# Designing a minibinder for ribonuclease VapC from Achromobacter

Target sequence: MNPIRLIPDASVVLAWLLGRVDAHESLLARHLLEVAHGSNNTVPHIWRVEVANGILRAERSQRVSEDQRSSFNQLLERLPIFPDPRHPSSSIPRSYQLARTHGLTVYDASYLELAQRSKAYLATFDRKLADAARASGVAVFGQPHGIAEPAASYG

Starting binder: LTQSQRYAKILFRLLMELLELIFADGETGGKDPEIKRKIKEALRTIDKYLVKWKQAKIDDAEEARRRQ

This is the structural model for those sequences.
Amino acid sequence: MNPIRLIPDASVVLAWLLGRVDAHESLLARHLLEVAHGSNNTVPHIWRVEVANGILRAERSQRVSEDQRSSFNQLLERLPIFPDPRHPSSSIPRSYQLARTHGLTVYDASYLELAQRSKAYLATFDRKLADAARASGVAVFGQPHGIAEPAASYG
Amino acid sequence: LTQSQRYAKILFRLLMELLELIFADGETGGKDPEIKRKIKEALRTIDKYLVKWKQAKIDDAEEARRRQ
Repeated sequence: MNPIRLIPDASVVLAWLLGRVDAHESLLARHLLEVAHGSNNTVPHIWRVEVANGILRAERSQRVSEDQRSSFNQLLERLPIFPDPRHPSSSIPRSYQLARTHGLTVYDASYLELAQRSKAYLATFDRKLADAARASGVAVFGQPHGIAEPAASYG
Repeated sequence: LTQSQRYAKILFRLLMELLELIFADGETGGKDPEIKRKIKEALRTIDKYLVKWKQAKIDDAEEARRRQ
């Protein structure tokens, strides 16, 4: 299998990491990340903050213990997923336009901007983001037929 | 597959195994020292393969540059 360039959003990473959102979504997230091995997997700068917030919410709801939170953070630091090498200020004008066009936050639109610039696949369980991606010519992985699980849109 | 891609596959497998240990640790309420030991071993093994992967990326990039 040839490696692909993938931008996994926080919903995909949290489904993989937390493993209890939906057995289907957890397995799909695992498959998508495995297929992306060896490629340049980049994410917007907001990504790590979004994942951290998802773990915090899981800890607050007692799905995740403090020890598990510490271990999840150690795992995240070892993922072969890299922040966008471009400074955020270079991407904001286009992200702002995409946010206005598709009714997104600028945070979510930064995923579209990066995907367009990198010619990458967007992996997301967020239906609104996936619809916007398709409308803007971005290929999308991770969507079940017609239904995005309302897992963990954490940003 | 390049050497860096092979190490990336190994790393992803090891990260999946670590994740399963983290879940198992939660199931025992953090009270099973065997699981705690296995987590530490998994992290050490992952760190060894991260070094190999990073070097393989450098080697692959240098090989590509030389071949032009």

All structures and binding effects described here are computed, not measured.

## Round 1: Leu18Asn/Phe23Arg

Q: If we put Leu18Asn/Phe23Arg into the binder's first helix, does it hold the target any differently?

A: Yes, it is predicted to lose hold. Asn18 still rests against target Leu75, but offers a polar amide to a greasy neighbor. Phe23 grazes target Leu17, Gly19, Gln68 and Phe72, whereas Arg23 only brushes Gln68. Either loss of hydrophobic surface could be responsible. The starting design remains the baseline.

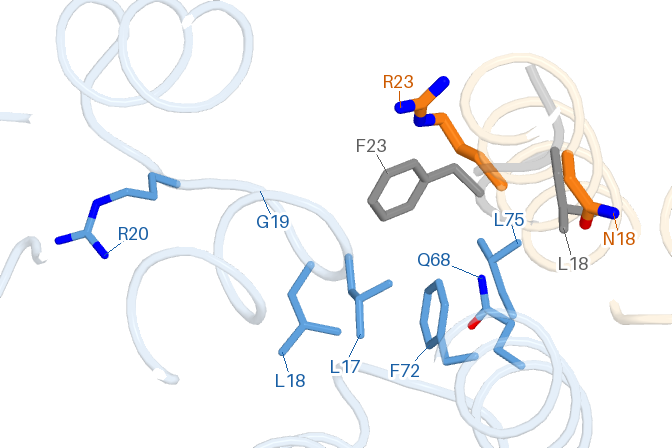
Leu18Asn/Phe23Arg near target Leu17, Gln68, Phe72 and Leu75, with old side chains gray, new ones orange and target residues blue. The close-ups each come from a single predicted structure, whose polar contacts are dashed; the discussion ignores those that don't recur across predictions.

## Round 2: Leu15Gln/Leu19Ile

Q: Is Leu15Gln/Leu19Ile harmful or helpful?

A: Helpful, the prediction says. In the first helix, Leu15 packs against target Trp16, Leu75 and Leu79. Gln15 keeps the leucines, trades Trp16 for His37 and hydrogen-bonds to the backbone of target Arg78. Ile19 retains target Leu75 but gives up Trp16, Leu17 and Phe72. The new bond may outweigh the lost packing, though the changes are not tested separately. Both enter the baseline.

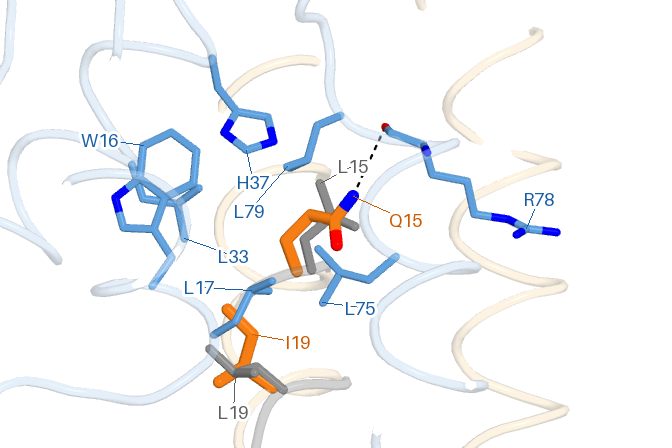
Leu15Gln/Leu19Ile among target Trp16, His37, Leu75, Arg78 and Leu79.

## Round 3: Leu43Ser/Leu50Met

Q: Is Leu43Ser/Leu50Met likely to gain or lose affinity?

A: It is expected to lose a great deal. Both leucines lie in the second helix and press on target Arg78, with Leu43 also meeting Gln74. Short Ser43 and flexible Met50 hardly reach Arg78. Arginine has a hydrocarbon stem behind its charge, and uncovering that stem may be costly. The baseline stays.

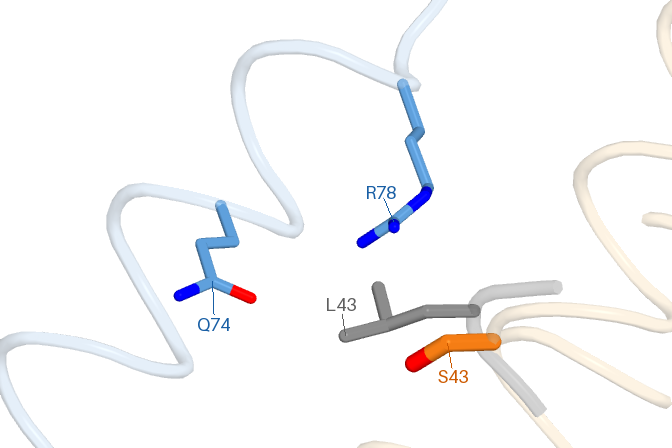
Leu43Ser beside target Gln74 and Arg78.

## Round 4: Ile46Pro

Q: Does swapping in Ile46Pro alter the binder's grip?

A: Yes, the modelled grip is far weaker. Ile46 packs against target Arg78, while the proline variant has no reliable docked position. Proline lacks the backbone NH that a helix needs, so it probably distorts the second helix. The change is dropped.

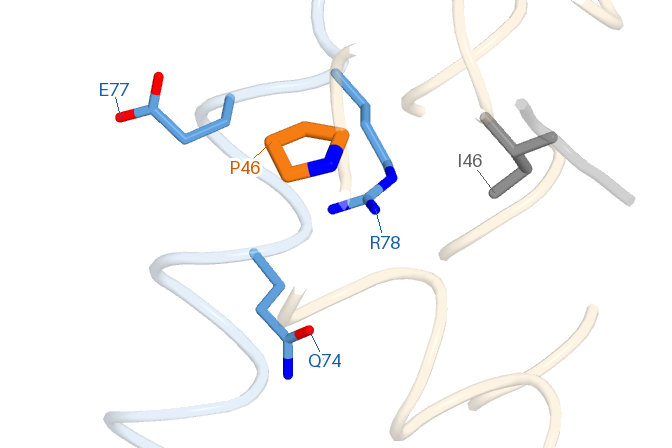
Ile46Pro laid onto the earlier design's pose, near target Gln74, Glu77 and Arg78.

## Round 5: Ile22Asn

Q: Does Ile22Asn help or harm?

A: It harms predicted binding badly. Ile22, in the first helix, nestles against target Gln68, Ser71 and Phe72. Asn22 preserves the backbone hydrogen bond to Gln68 but packs only on Phe72. Binder Asp25 also no longer sits near the like charge of target Asp67, yet that relief is not enough. Isoleucine's nonpolar bulk seems important, and it stays.

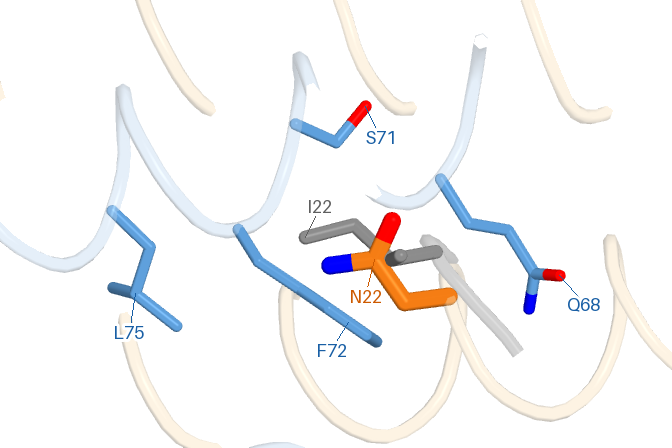
Ile22Asn beside target Gln68, Ser71, Phe72 and Leu75.

## Round 6: Leu11Met

Q: Should we expect Leu11Met to gain or lose affinity?

A: Neither; predicted affinity holds. Leu11, in the first helix, only skims target His37, and the longer methionine settles against it. That extra contact apparently adds little, so the baseline keeps leucine.

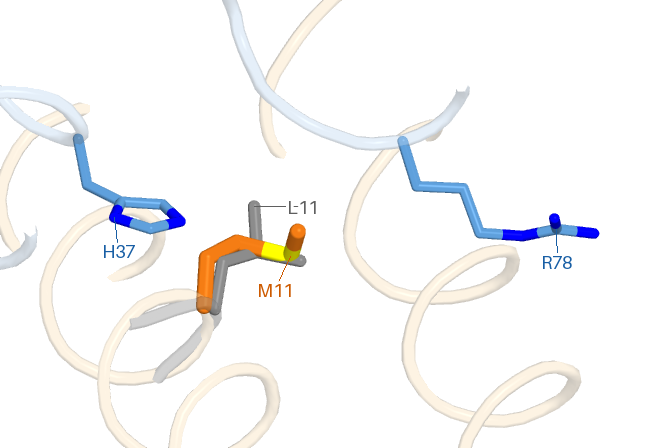
Leu11Met near target His37 and Arg78.

## Round 7: Leu11Asp/Gly30Arg

Q: With Leu11Asp/Gly30Arg swapped in, does the binder hold on differently?

A: Yes, its computed hold is much poorer. Leu11 lightly touches target His37, and Gly30, in the loop between the helices, lightly touches target Asp67. The variant cannot be placed with confidence, so contacts do not explain the result. Aspartate is a poor helix former and the loop may need glycine's flexibility, but either explanation is a guess. Neither change is kept.

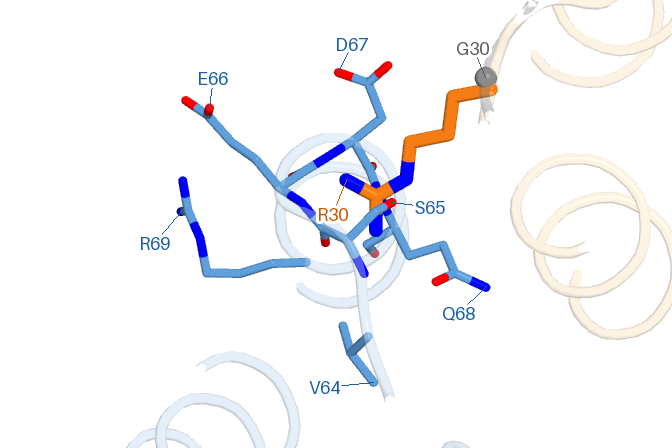
Gly30Arg laid onto the earlier design's pose, near target Val64 through Arg69.

## Round 8: Trp53Phe

Q: Is Trp53Phe harmful or helpful?

A: Very harmful, by prediction. Trp53, in the second helix, lies against Pro80 in a target loop. With phenylalanine, no dependable binding arrangement emerges. An aromatic ring alone seems insufficient, perhaps because the site needs tryptophan's broader face or its ring NH. The baseline is unchanged.

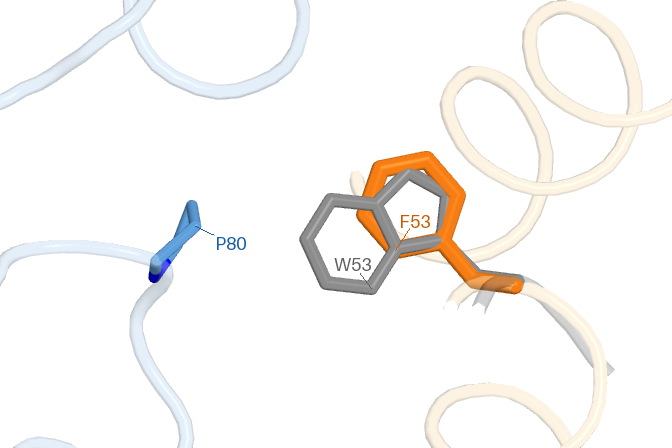
Trp53Phe laid onto the earlier design's pose, beside target Pro80.

## Round 9: Gln15Tyr

Q: Is Gln15Tyr likely to gain or lose affinity?

A: It is predicted to gain. Tyrosine keeps glutamine's contacts with target His37, Leu75 and Leu79, along with the hydrogen bond to the Arg78 backbone, and adds Leu33. A ring with a polar tip plausibly suits this mixed surface. Neighboring contacts shift too: binder Ile19 picks up target Trp16, while binder Ile22 loses target Phe72. Tyr15 joins the baseline.

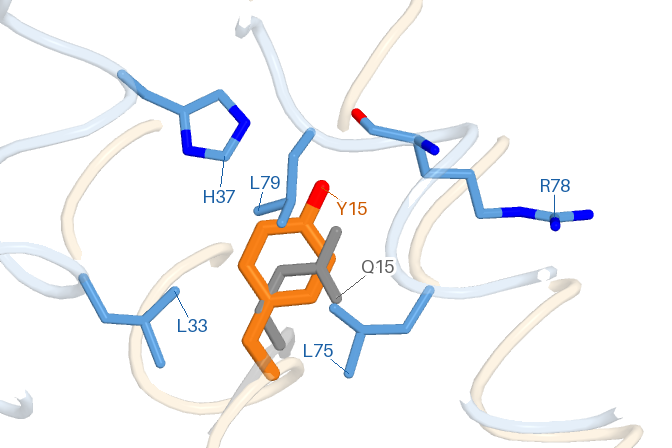
Gln15Tyr among target Leu33, His37, Leu75, Arg78 and Leu79.

## Round 10: Leu18Arg/Phe23Tyr

Q: If we swap in Leu18Arg/Phe23Tyr, does the hold change?

A: Yes, it weakens sharply in the prediction. Arg18 exchanges packing on target Leu75 for hydrogen bonds to Gln74 and the Ser71 backbone. Phe23 rests on target Leu17, whereas Tyr23 packs on target Leu18 and bonds to the backbone from Leu17 to Gly19. Polar groups must shed water to form such bonds, which may leave too little gain to replace the hydrophobic contacts. The pair is dropped.

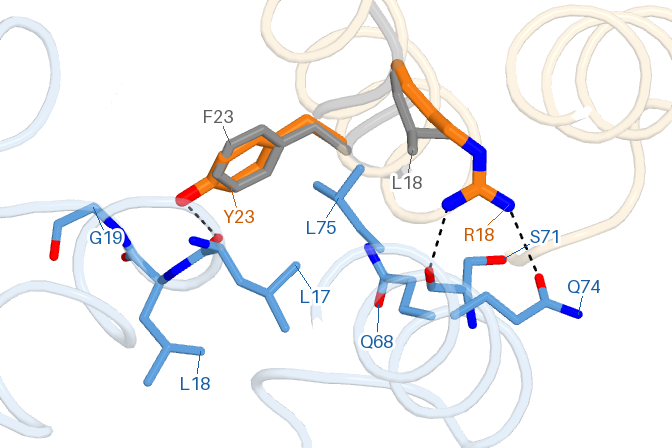
Leu18Arg/Phe23Tyr near target Leu17, Leu18, Gly19, Ser71, Gln74 and Leu75.

## Round 11: Leu43Asn/Thr45Ile

Q: Does Leu43Asn/Thr45Ile help or harm?

A: It harms, according to the computation. Asn43 touches and hydrogen-bonds to target Arg78 but loses leucine's contact with Gln74, and binder Ile46 slips off Arg78. Position 45, also in the second helix, has no lasting target contact with either side chain. That makes position 43 the likelier cause, although an indirect effect of Ile45 is possible. The baseline stands.

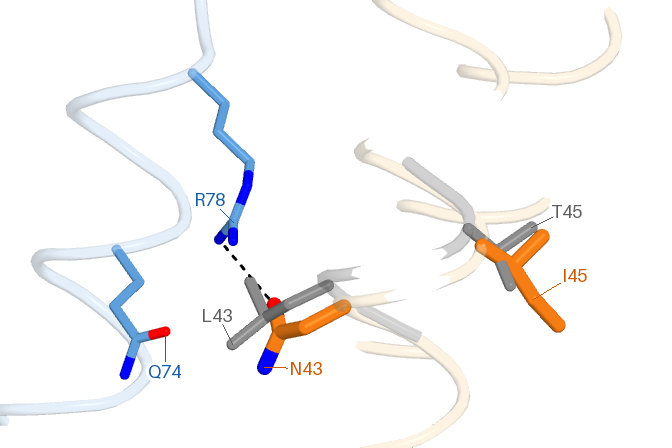
Leu43Asn/Thr45Ile with target Gln74 and Arg78.

## Round 12: Ile22Glu/Leu43Gly

Q: Should Ile22Glu/Leu43Gly gain or lose affinity?

A: It is expected to lose heavily. Ile22 packs on target Gln68 and Ser71, and Leu43 on target Gln74 and Arg78; the variant's placement is too uncertain to read contacts from. Glutamate brings a charge to a packing site, while glycine removes a side chain and loosens a helix. Either could do the damage, and neither is kept.

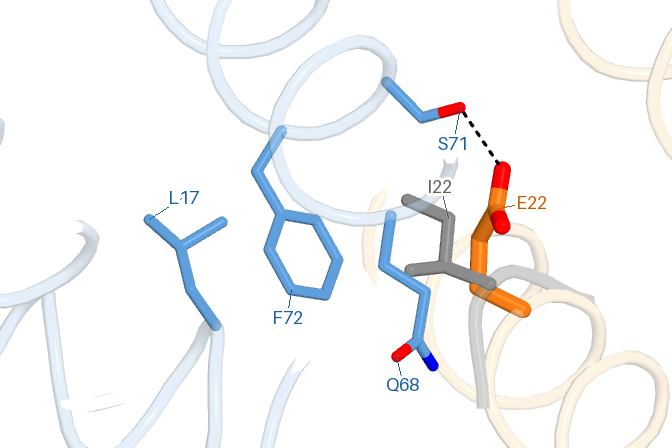
Ile22Glu near target Leu17, Gln68, Ser71 and Phe72.

## Round 13: Leu11His/Leu43His

Q: Does the binder hold on any differently with Leu11His/Leu43His?

A: Yes, it is modelled to hold far less well. His11 keeps leucine's contact with target His37, reaches Arg78, and hydrogen-bonds to both. His43 retains target Gln74 and Arg78 and also bonds to Arg78. Meanwhile, binder Tyr15 leaves target His37 and shifts its backbone bond from Arg78 to Leu75. That rearrangement or the burial of polar rings may be costly, but the contacts give no clear answer. Both leucines stay.

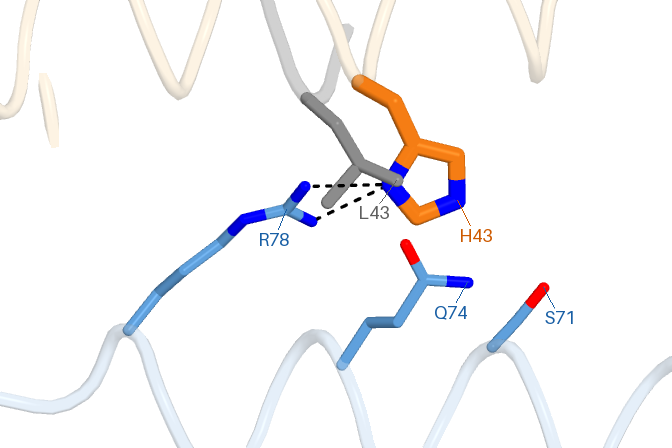
Leu43His beside target Ser71, Gln74 and Arg78.

## Round 14: Tyr15Asn/Ile19Leu

Q: Is Tyr15Asn/Ile19Leu harmful or helpful?

A: Helpful, as computed. Asn15 keeps only target Leu33, giving up His37, Leu75, Leu79 and the bond to the Arg78 backbone. The restored Leu19 adds target Phe72 to Trp16 and Leu75, and binder Met16 regains target Leu33. A smaller residue at 15 may let its hydrophobic neighbors seat better, but this round cannot divide the credit. Both changes enter the baseline.

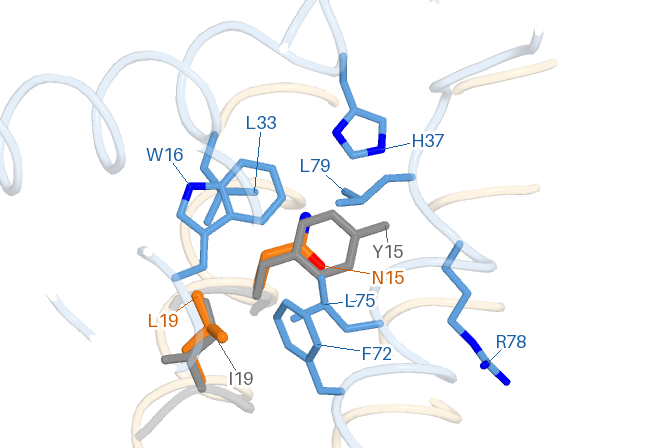
Tyr15Asn/Ile19Leu among target Trp16, Leu33, His37, Phe72, Leu75, Arg78 and Leu79.

## Round 15: Asp47Glu

Q: Is Asp47Glu likely to gain or lose affinity?

A: A large loss is predicted. Asp47, in the second helix, forms a salt bridge with target Arg78. Glu47 makes no stable target contact, and the binder docks differently. Since the charge is the same, side-chain length and geometry probably matter here. Aspartate stays.

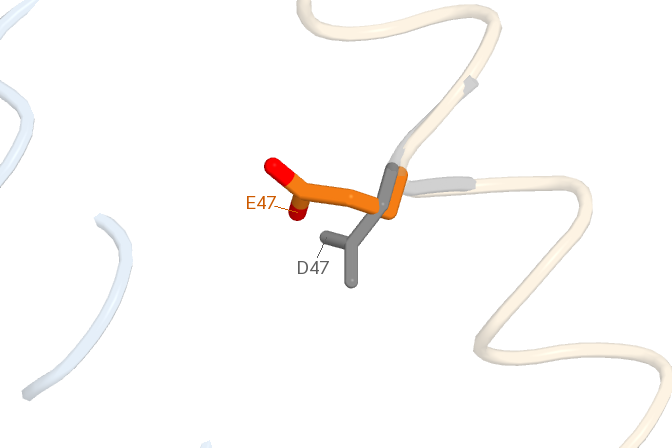
Asp47Glu, with the old binder laid onto the new pose and no target residue close enough to draw.

## Round 16: Leu50Asp/Trp53Thr

Q: If we swap in Leu50Asp/Trp53Thr, is the grip any different?

A: Yes, the predicted grip is much weaker. In the baseline, Leu50 leans on target Arg78, while Trp53 packs on target His37 and Pro80 and hydrogen-bonds to the His37 backbone. The variant binds in another pose, with Asp50 grazing target Arg30 and Thr53 finding no steady partner. Small polar residues apparently cannot anchor this part of the helix, and the pair is dropped.

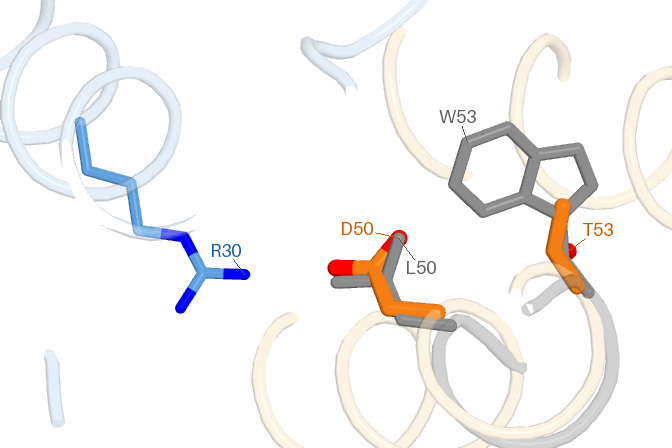
Leu50Asp/Trp53Thr near target Arg30, with the old binder laid onto the new pose.

## Round 17: Phe23His/Ala64Gly

Q: Does Phe23His/Ala64Gly help or harm?

A: Neither, the prediction suggests. Phe23 now only brushes target Gln68, whereas His23 hydrogen-bonds to the backbone of target Trp16 and Leu17. Position 64, late in the second helix, has no persistent target contact before or after. The new bonds may simply replace bonds to water. The baseline stays.

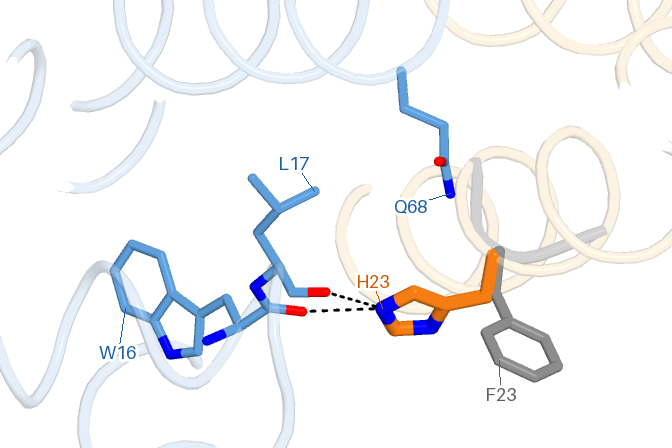
Phe23His near target Trp16, Leu17 and Gln68.

## Round 18: Phe23Trp

Q: Should we expect Phe23Trp to gain or lose affinity?

A: Neither; computed affinity is about the same. Trp23 replaces the faint touch on target Gln68 with hydrogen bonds to the Trp16 and Leu17 backbone, and binder Asn15 gains contact with target Leu75. Phe23 is kept. This tolerance hints that losing binder Leu18 drives the setbacks in rounds 1 and 10, though that is never tested alone.

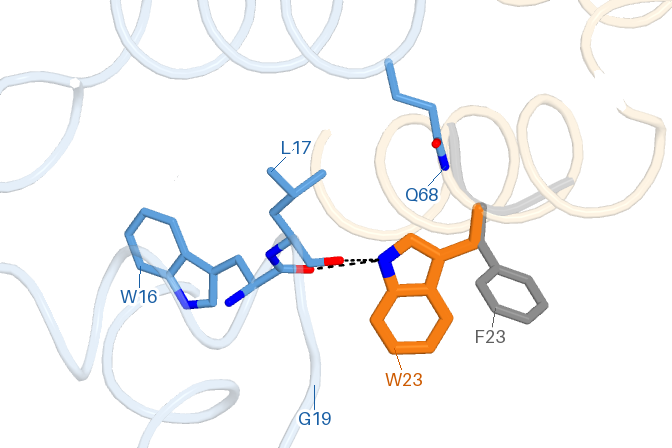
Phe23Trp near target Trp16, Leu17, Gly19 and Gln68.

## The final design

The best design is the baseline from round 14: LTQSQRYAKILFRLNMELLELIFADGETGGKDPEIKRKIKEALRTIDKYLVKWKQAKIDDAEEARRRQ

It is predicted to bind far better than the starting design, with a confidently modelled interface. Because position 19 returns to leucine, Leu15Asn is the only net change and accounts for the overall predicted gain. Asn15 touches less of the target than Leu15 does, so its own contacts do not explain the benefit.

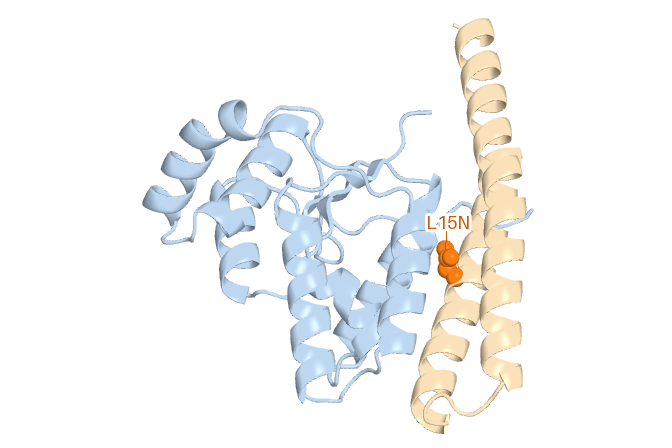
The final complex, with the target pale blue, the binder pale orange and the changed side chain, Asn15, as orange spheres.

## What this target wants from a binder

The predictions favor a largely hydrophobic first helix. Binder Phe12 and Met16 cover target Arg30 and Leu33, Leu18 meets target Leu75, and Leu19 spans target Trp16, Phe72 and Leu75. Ile22 supplies nonpolar bulk against target Gln68 and Ser71. At position 15, asparagine alongside Leu19 is the best combination tried. Position 11 tolerates methionine, and position 23 accepts histidine or tryptophan, without predicted gain.

On the second helix, the predictions favor surrounding target Arg78 with nonpolar Leu43, Ile46 and Leu50 and pairing its charge with Asp47. Trp53 appears to anchor the binder at target His37 and Pro80. Binder Lys36 forms a salt bridge with target Asp67, though that position is never varied.

The predictions argue against proline within the second helix, a smaller residue at 53 and a longer acid at 47. Every variant with a polar replacement at 18, 22 or 43 also fares worse, even when it forms new hydrogen bonds.